Our target was a DUF971 family protein from Collimonas: MKQVDTLSYLRNSNLLEIIRLDGSCLQITGRKLRLACRCGDCCSDRQQDLPPVDAEPAFKVEAVEAVGSYGIRLFFEDGHNRGIYPWSYLEQIGDMDIERRLPI

We began from this 80-residue minibinder: GFRYFVKKNSLIIIVEKTGRIFFIRKGVLSIFLDKKGNPISIYLNKDSKKSLELRIKTEKEDIISLTSPESFAKRIAELQ

The predicted pose of the binder on its target:
């Protein structure tokens, strides 16, 4: 999606903020991002019914890297960095209510 | 106005009125200065299609930001 103007991670607020070209804003917590990670390891953990990560560094982002023009890679403070988040998936995560219902 | 500092791998820009601090990977922008050290023009050194990574520190936040080099250059020009 090419309607993203600026993407910012607010580290003290633990909040990803996406400002679209029309000025609208999408906000996603670091916790929500971590719980929604689709990397192979996270998918495998869910299939094995392993408990979700439960430590604060796992929910905090230390770095963000652009992946082509399609999305971002997130680097969490616990060292987890395999997750790729396309813009369309970030929109979907914004609509999810996973912080109250998971461990999945 | 702006103050700026050149480090080994980064350019640091401080917006004097807000205290905002921008950290920019070195080699992404060229800043041309007058004899007094004030910026007079800013050029992109990289393909405008690639994201520009900024680190922005304010009184209340520590922000990692991705934006287009074009959007950043336009914003800097508007602040001058």
């Amino acid at each position: 999606m090419k309607q993203v103007d600026t993407l910012s991670y607010l580290r003290n607020s633990n909040l990803l903020e996406i400002i679209r070209l029309d000025g609208s804003c999408l906000q996603i917590t670091g916790r929500k991002l971590r719980l929604a990670c689709r990397c192979g390891d996270c998918c495998s953990d869910r299939q094995q019914d392993l408990p979700p990560v439960d430590a604060e560094p796992a929910f905090k982002v230390e770095a963000v890297e652009a992946v082509g023009s399609y999305g971002i890679r997130l680097f969490f403070e616990d060292g987890h960095n395999r997750g790729i988040y396309p813009w369309s998936y970030l929109e979907q995560i914004g609509d999810m209510d996973i912080e109250r219902r998971l461990p999945i | 106005g702006f103050r700026y500092f050149v480090k080994k791998n980064s350019l640091i820009i401080i917006v004097e009125k807000t205290g905002r601090i921008f950290f920019i990977r070195k080699g992404v922008l060229s800043i041309f200065l007058d004899k007094k050290g004030n910026p007079i023009s800013i050029y992109l050194n990289k393909d405008s299609k690639k994201s520009l990574e900024l680190r922005i520190k304010t009184e209340k936040e520590d922000i990692i930001s991705l934006t287009s080099p074009e959007s950043f250059a336009k914003r800097i020009a508007e602040l001058q």

The site lay along a target strand running from D5 to L10, continued into the R11–S13 loop, and took in strand residues E62 to A66 and I72. Everything here was computed, both the complexes and the effects on binding, and nothing was measured. A script chose the mutations and applied them to the best design so far, the baseline.

The first trial was E61F/R75K, in the binder's seventh strand and its helix. The starting design had no reliable placement on the target, so neither old residue had known contacts. The pair was expected to hurt. The placement stayed uncertain, leaving no structural explanation.

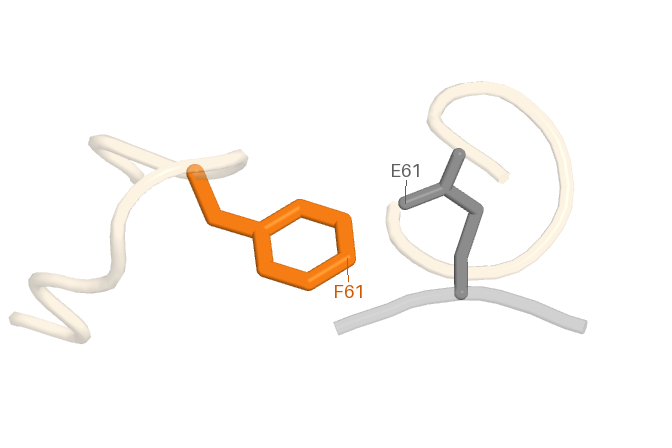
E61F, with the old binder overlaid on the new pose, in gray (old side chain) and orange (new); target residues, blue in these close-ups, are too distant to appear. In every panel, a dashed line is a polar contact in that particular model; the text counts only contacts that most of the models share.

Trial 2, L66Y/S71T, also changed that strand and the helix, again with no starting contacts to go on. Predicted binding was essentially unchanged. Neither the aromatic ring nor the extra methyl group brought a dependable complex.

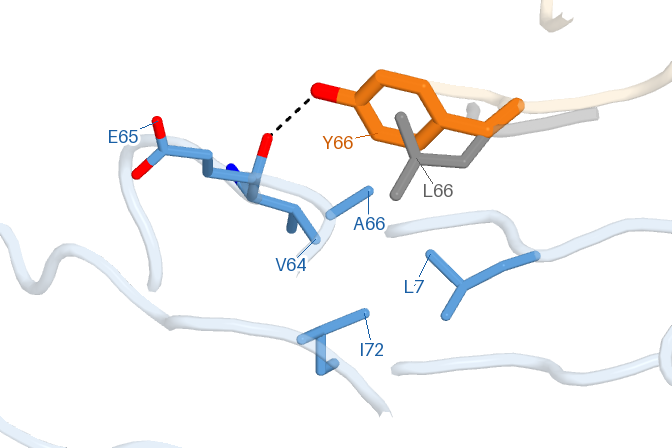
L66Y beside target L7, V64, E65, A66 and I72.

Trial 3 tried D62E/L66M, both in the still unplaced seventh strand. These mutations were expected to hurt, and the model remained too uncertain to say why.

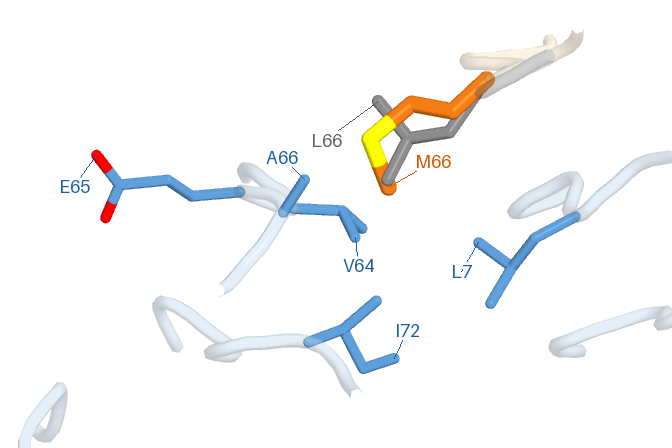
L66M with target L7, V64, E65, A66 and I72.

In trial 4, S51L/D62E paired the same longer acid with a loop leucine, at positions that had no established partners. This was expected to help greatly, and it became the baseline. A well-defined complex appeared. Binder L51 rested against target W87, while binder E62 lay against target R11, forming a salt bridge and pairing backbone to backbone. Glutamate's extra reach plausibly suited that arginine, but D62E had brought no gain alongside L66M, so we could not credit it alone.

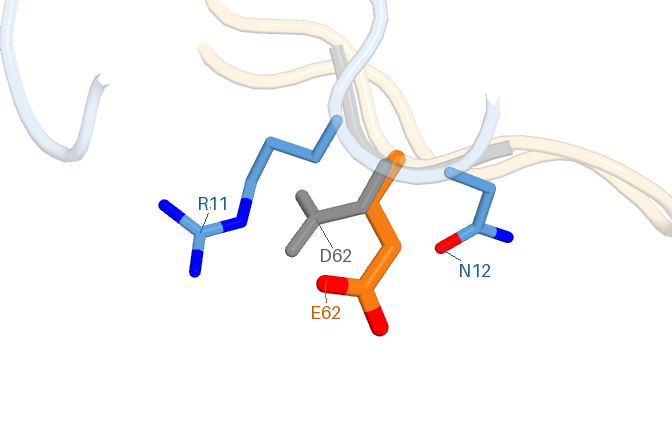
D62E next to target R11 and N12.

Trial 5 was K7E/S65I. Binder K7, in the first strand, had no lasting target contact, while binder S65 hydrogen-bonded to target S8. The pair was expected to hurt badly. The complex lost its definition. Isoleucine lacks serine's hydroxyl, but the charge reversal could equally have been responsible.

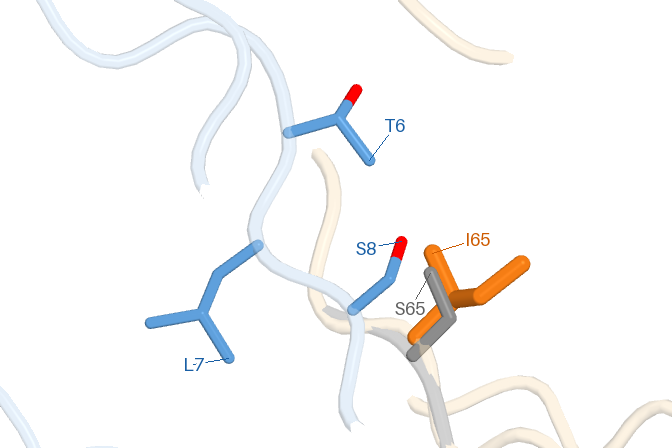
S65I facing target T6, L7 and S8.

Next came trial 6, E61R/S68G. Binder E61 sat against target L10 and N12 and hydrogen-bonded to the backbone of R11, N12 and S13, as well as to S13 itself. Binder S68, in a loop, only grazed target D5. The prediction was that these mutations would hurt severely, and no reliable placement survived. A carboxylate is well suited to accepting hydrogen bonds from a loop's backbone amides, which arginine's side chain cannot do. The glycine may also have loosened the binder.

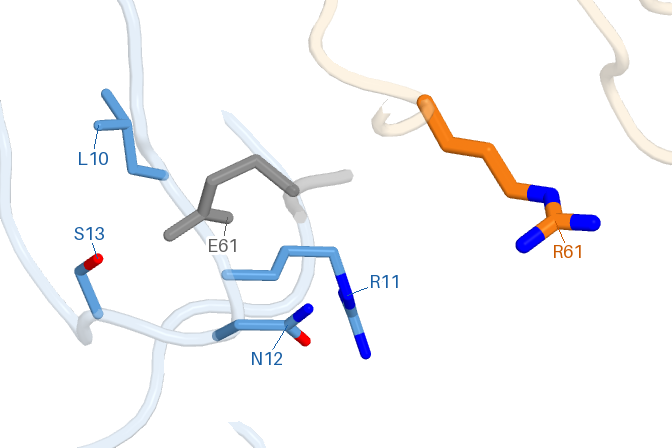
E61R, overlaid on the earlier design's pose, with target L10, R11, N12 and S13.

Trial 7, G1Q/E78K, altered the binder's two ends, neither in steady contact with the target. It was expected to hurt a great deal. The binder's placement became uncertain, for reasons the contacts did not reveal.

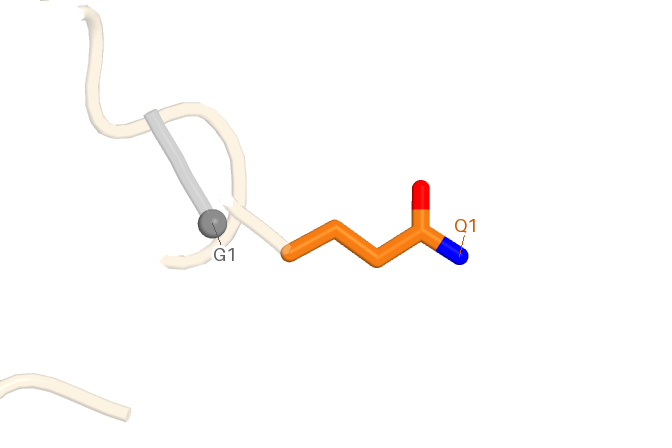
G1Q, overlaid on the earlier design's pose, with no target residue near enough to draw.

Trial 8, K50N/E70K, changed a loop residue and a helix residue, also without persistent target contacts. This pair was expected to help and was carried forward. The new side chains stayed clear of the target, but binder I64 gained packing against target A63, and binder L51 left target W87. Any benefit was presumably indirect, and the W87 contact appeared dispensable.

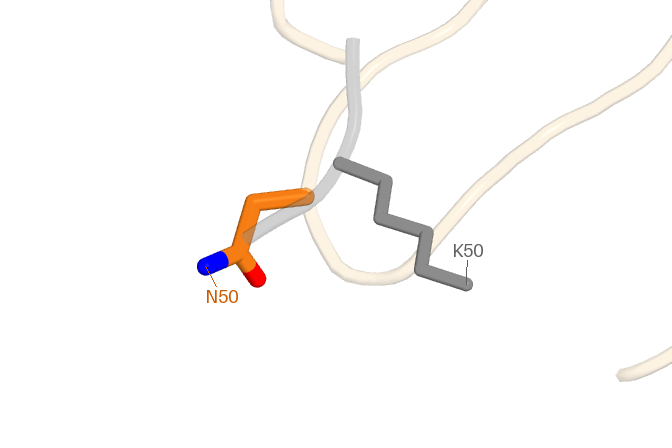
K50N, with no target residue in drawing range.

Trial 9 introduced L33E/S65I. Binder L33, in the fourth strand, had no regular partner on the target, and binder S65 still hydrogen-bonded to target S8. The mutations were expected to help, giving us a new baseline. Binder E33 made no steady contact, and I65 only brushed target T6, L7 and S8. Nearby, binder I63 now packed against target S8 and L10, and binder T67 bonded to the backbone of target D5, although binder I64 left target A63.

Isoleucine favors strand conformations and may have helped the strand settle. S65I had now appeared in both a loss and a gain, with different partners and baselines, so its own effect remained unresolved.

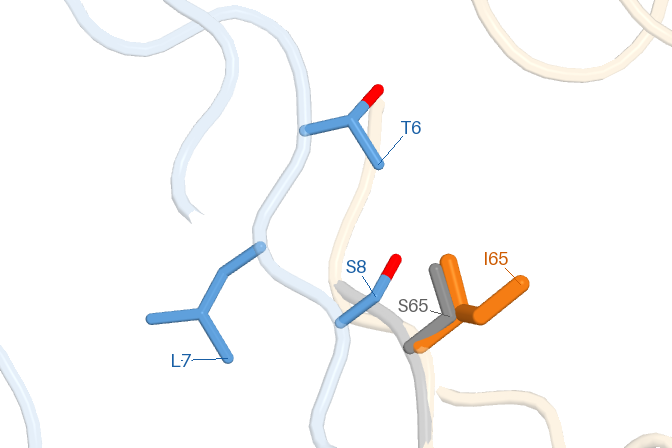
S65I alongside target T6, L7 and S8.

In trial 10, we came to I64V/L66Y/S71T. Binder I64 paired its backbone with target Y9 and packed against Y9, R11 and V64. Binder L66 paired with target L7 and nestled among L7, V64 and A66. This was strand-to-strand pairing, reinforced by hydrophobic side chains. From the helix, binder S71 hydrogen-bonded to target D5.

Together the mutations were expected to hurt heavily, and the complex could no longer be placed with confidence. Valine may have underfilled one space while tyrosine crowded the next. The neutral result for L66Y/S71T in trial 2 offered little reassurance, since that baseline had no defined interface to lose.

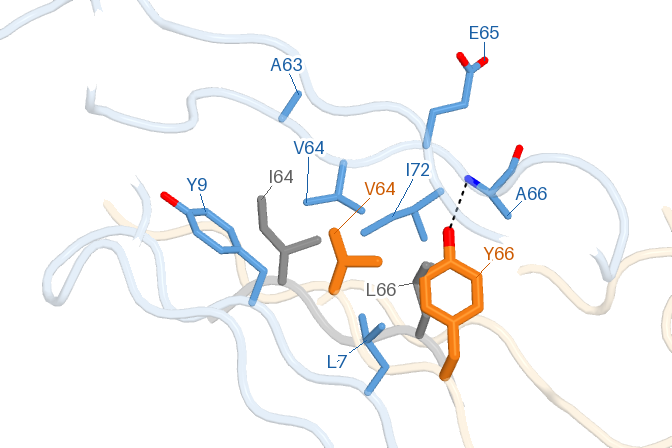
L66Y and I64V among target L7, Y9, A63, V64, E65, A66 and I72.

Trial 11 was R55Q/I64R. Binder R55 reached from the sixth strand to hydrogen-bond with the backbone of target E62, and binder I64 lay against target Y9, R11 and V64. We saw a large predicted loss: the pair was expected to hurt. Binder Q55 had no steady contact. Binder R64 kept the backbone bond to target Y9 but lost the packing, and binder I63 came away from target S8. Glutamine was probably too short, and arginine probably ill suited to a largely hydrophobic spot beside target R11.

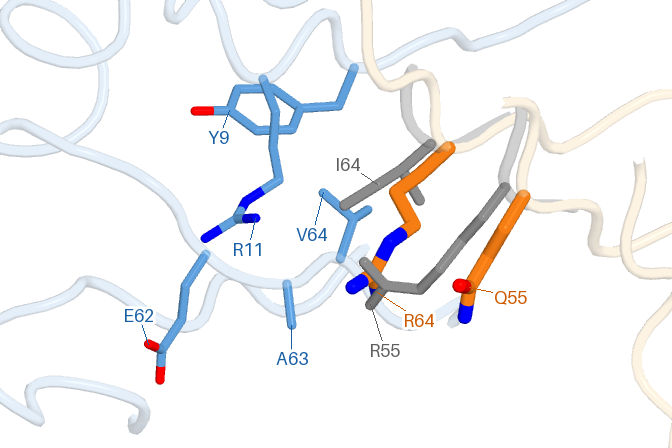
I64R and R55Q with target Y9, R11, E62, A63 and V64.

Trial 12, R55L/E61Y, replaced that same binder arginine, bonded to target E62, and the glutamate that held the target's R11–S13 loop. It was expected to hurt sharply. No trustworthy arrangement remained, perhaps because neither replacement could reproduce the original side chain's hydrogen bonds.

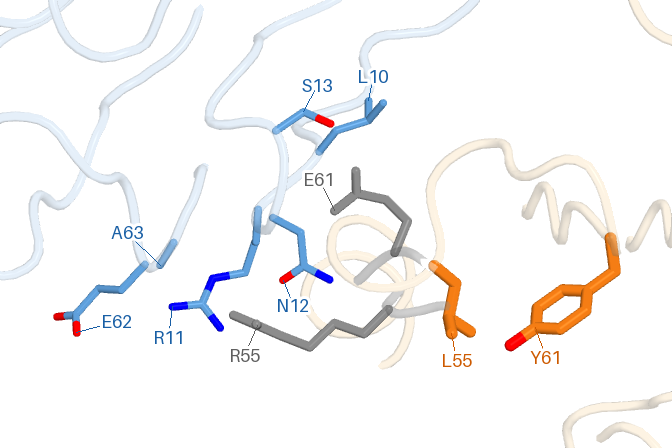
E61Y and R55L, overlaid on the earlier design's pose, near target L10 to S13, E62 and A63.

Trial 13 brought P39K/D47L/E59P, changing two residues in the binder's fifth strand and one in a loop, none steadily touching the target. The set was expected to help, and the baseline moved again. The replacements gained no contacts, and binder I63 lost its packing on target S8, so the interface did not explain the gain. Removing a strand proline or stiffening a loop might have steadied the binder's fold.

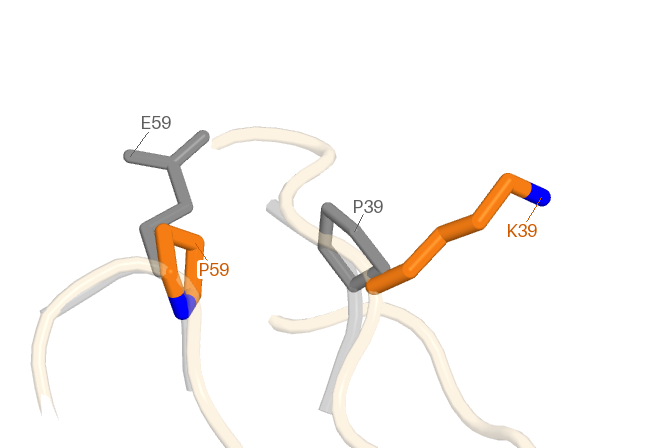
P39K and E59P, with no target residue close enough to show.

Trial 14 tested E61Y/E62Y. Binder E61 held the target loop, and binder E62 made the salt bridge to target R11. Exchanging both was expected to hurt considerably. Binder Y61 merely skimmed target N12. Binder Y62 kept the backbone pairing and packing with target R11 and added a backbone bond to N12, but the salt bridge was gone. Binder K60 also lost its bond to target N12, and binder L66 its packing on target A66. Aromatic bulk apparently could not replace the acids.

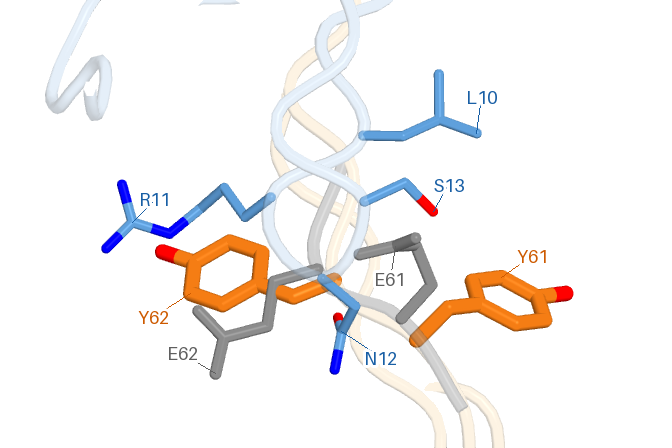
E62Y and E61Y against target L10, R11, N12 and S13.

For trial 15, the mutations were E61F/I64L, at the binder's loop-holding glutamate and its isoleucine against target Y9, R11 and V64. They were expected to hurt. Binder F61 hardly reached target N12. Binder L64 retained the pairing with target Y9 and most of the packing, trading target V64 for A63. The backbone bond to target N12 passed from binder K60 to binder E62, and binder I63 regained target S8. The missing hydrogen bonds at position 61 seemed the likelier cost, though leucine was never tested alone.

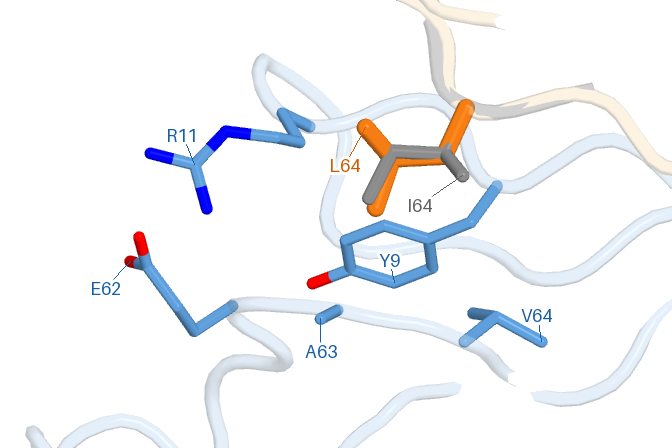
I64L amid target Y9, R11, E62, A63 and V64.

Trial 16, R55F/E62Y, replaced the binder arginine bonded to target E62 and the binder glutamate bridging to target R11. This combination was expected to hurt. Binder F55 found no lasting partner, Y62 kept the pairing and packing without the salt bridge, and binder I64 lost touch with target R11. The loss was milder than with E61Y/E62Y, consistent with binder E61 being especially valuable.

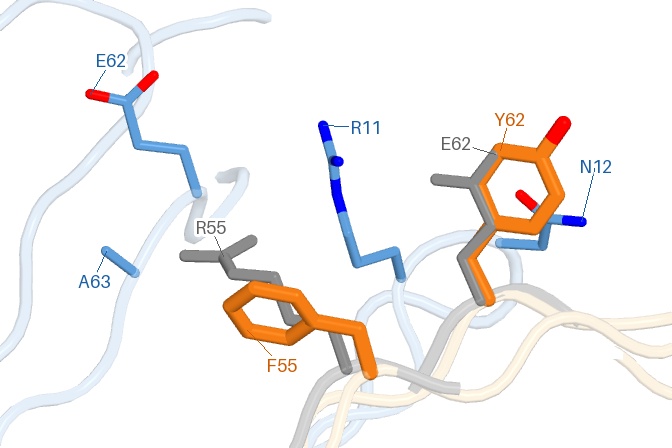
E62Y and R55F near target R11, N12, E62 and A63.

The best design was therefore the one from trial 13, carrying L33E/P39K/D47L/K50N/S51L/E59P/D62E/S65I/E70K. It had a confidently modelled interface and was predicted to bind far better than the start.

Its sequence was: GFRYFVKKNSLIIIVEKTGRIFFIRKGVLSIFEDKKGNKISIYLNKLSKNLLELRIKTPKEEIIILTSPKSFAKRIAELQ

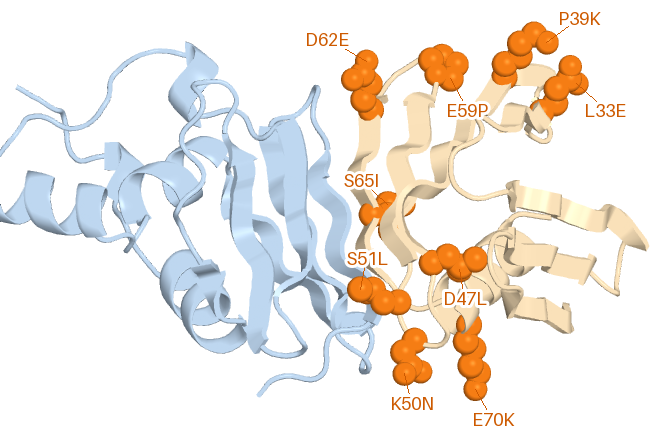
The whole final complex, with the target pale blue, the binder pale orange and side chains that differ from the start as orange spheres.

So what did this target want? The predictions favored a binder strand pairing along its edge, with binder positions 62, 64 and 66 bonded to the backbones of target R11, Y9 and L7. They favored glutamate at 61 to hold the target loop, and glutamate at 62 to meet target R11. Hydrophobic, aliphatic side chains followed: binder I63 on target L10, binder I64 on target Y9 and V64, and binder L66 among target L7, V64 and A66. Around these, binder T67 hydrogen-bonded to target D5 and T6, binder S71 to target D5, binder K60 through its backbone to target N12, and binder R55 to the backbone of target E62.

The predictions disfavored aromatics or arginine at binder position 61, tyrosine at 62 or 66, shrinking or charging 64, and giving up arginine at 55. Those warnings all came from combined mutations, and changes away from the interface also moved the predictions in both directions, so each was best taken as a lead to test singly.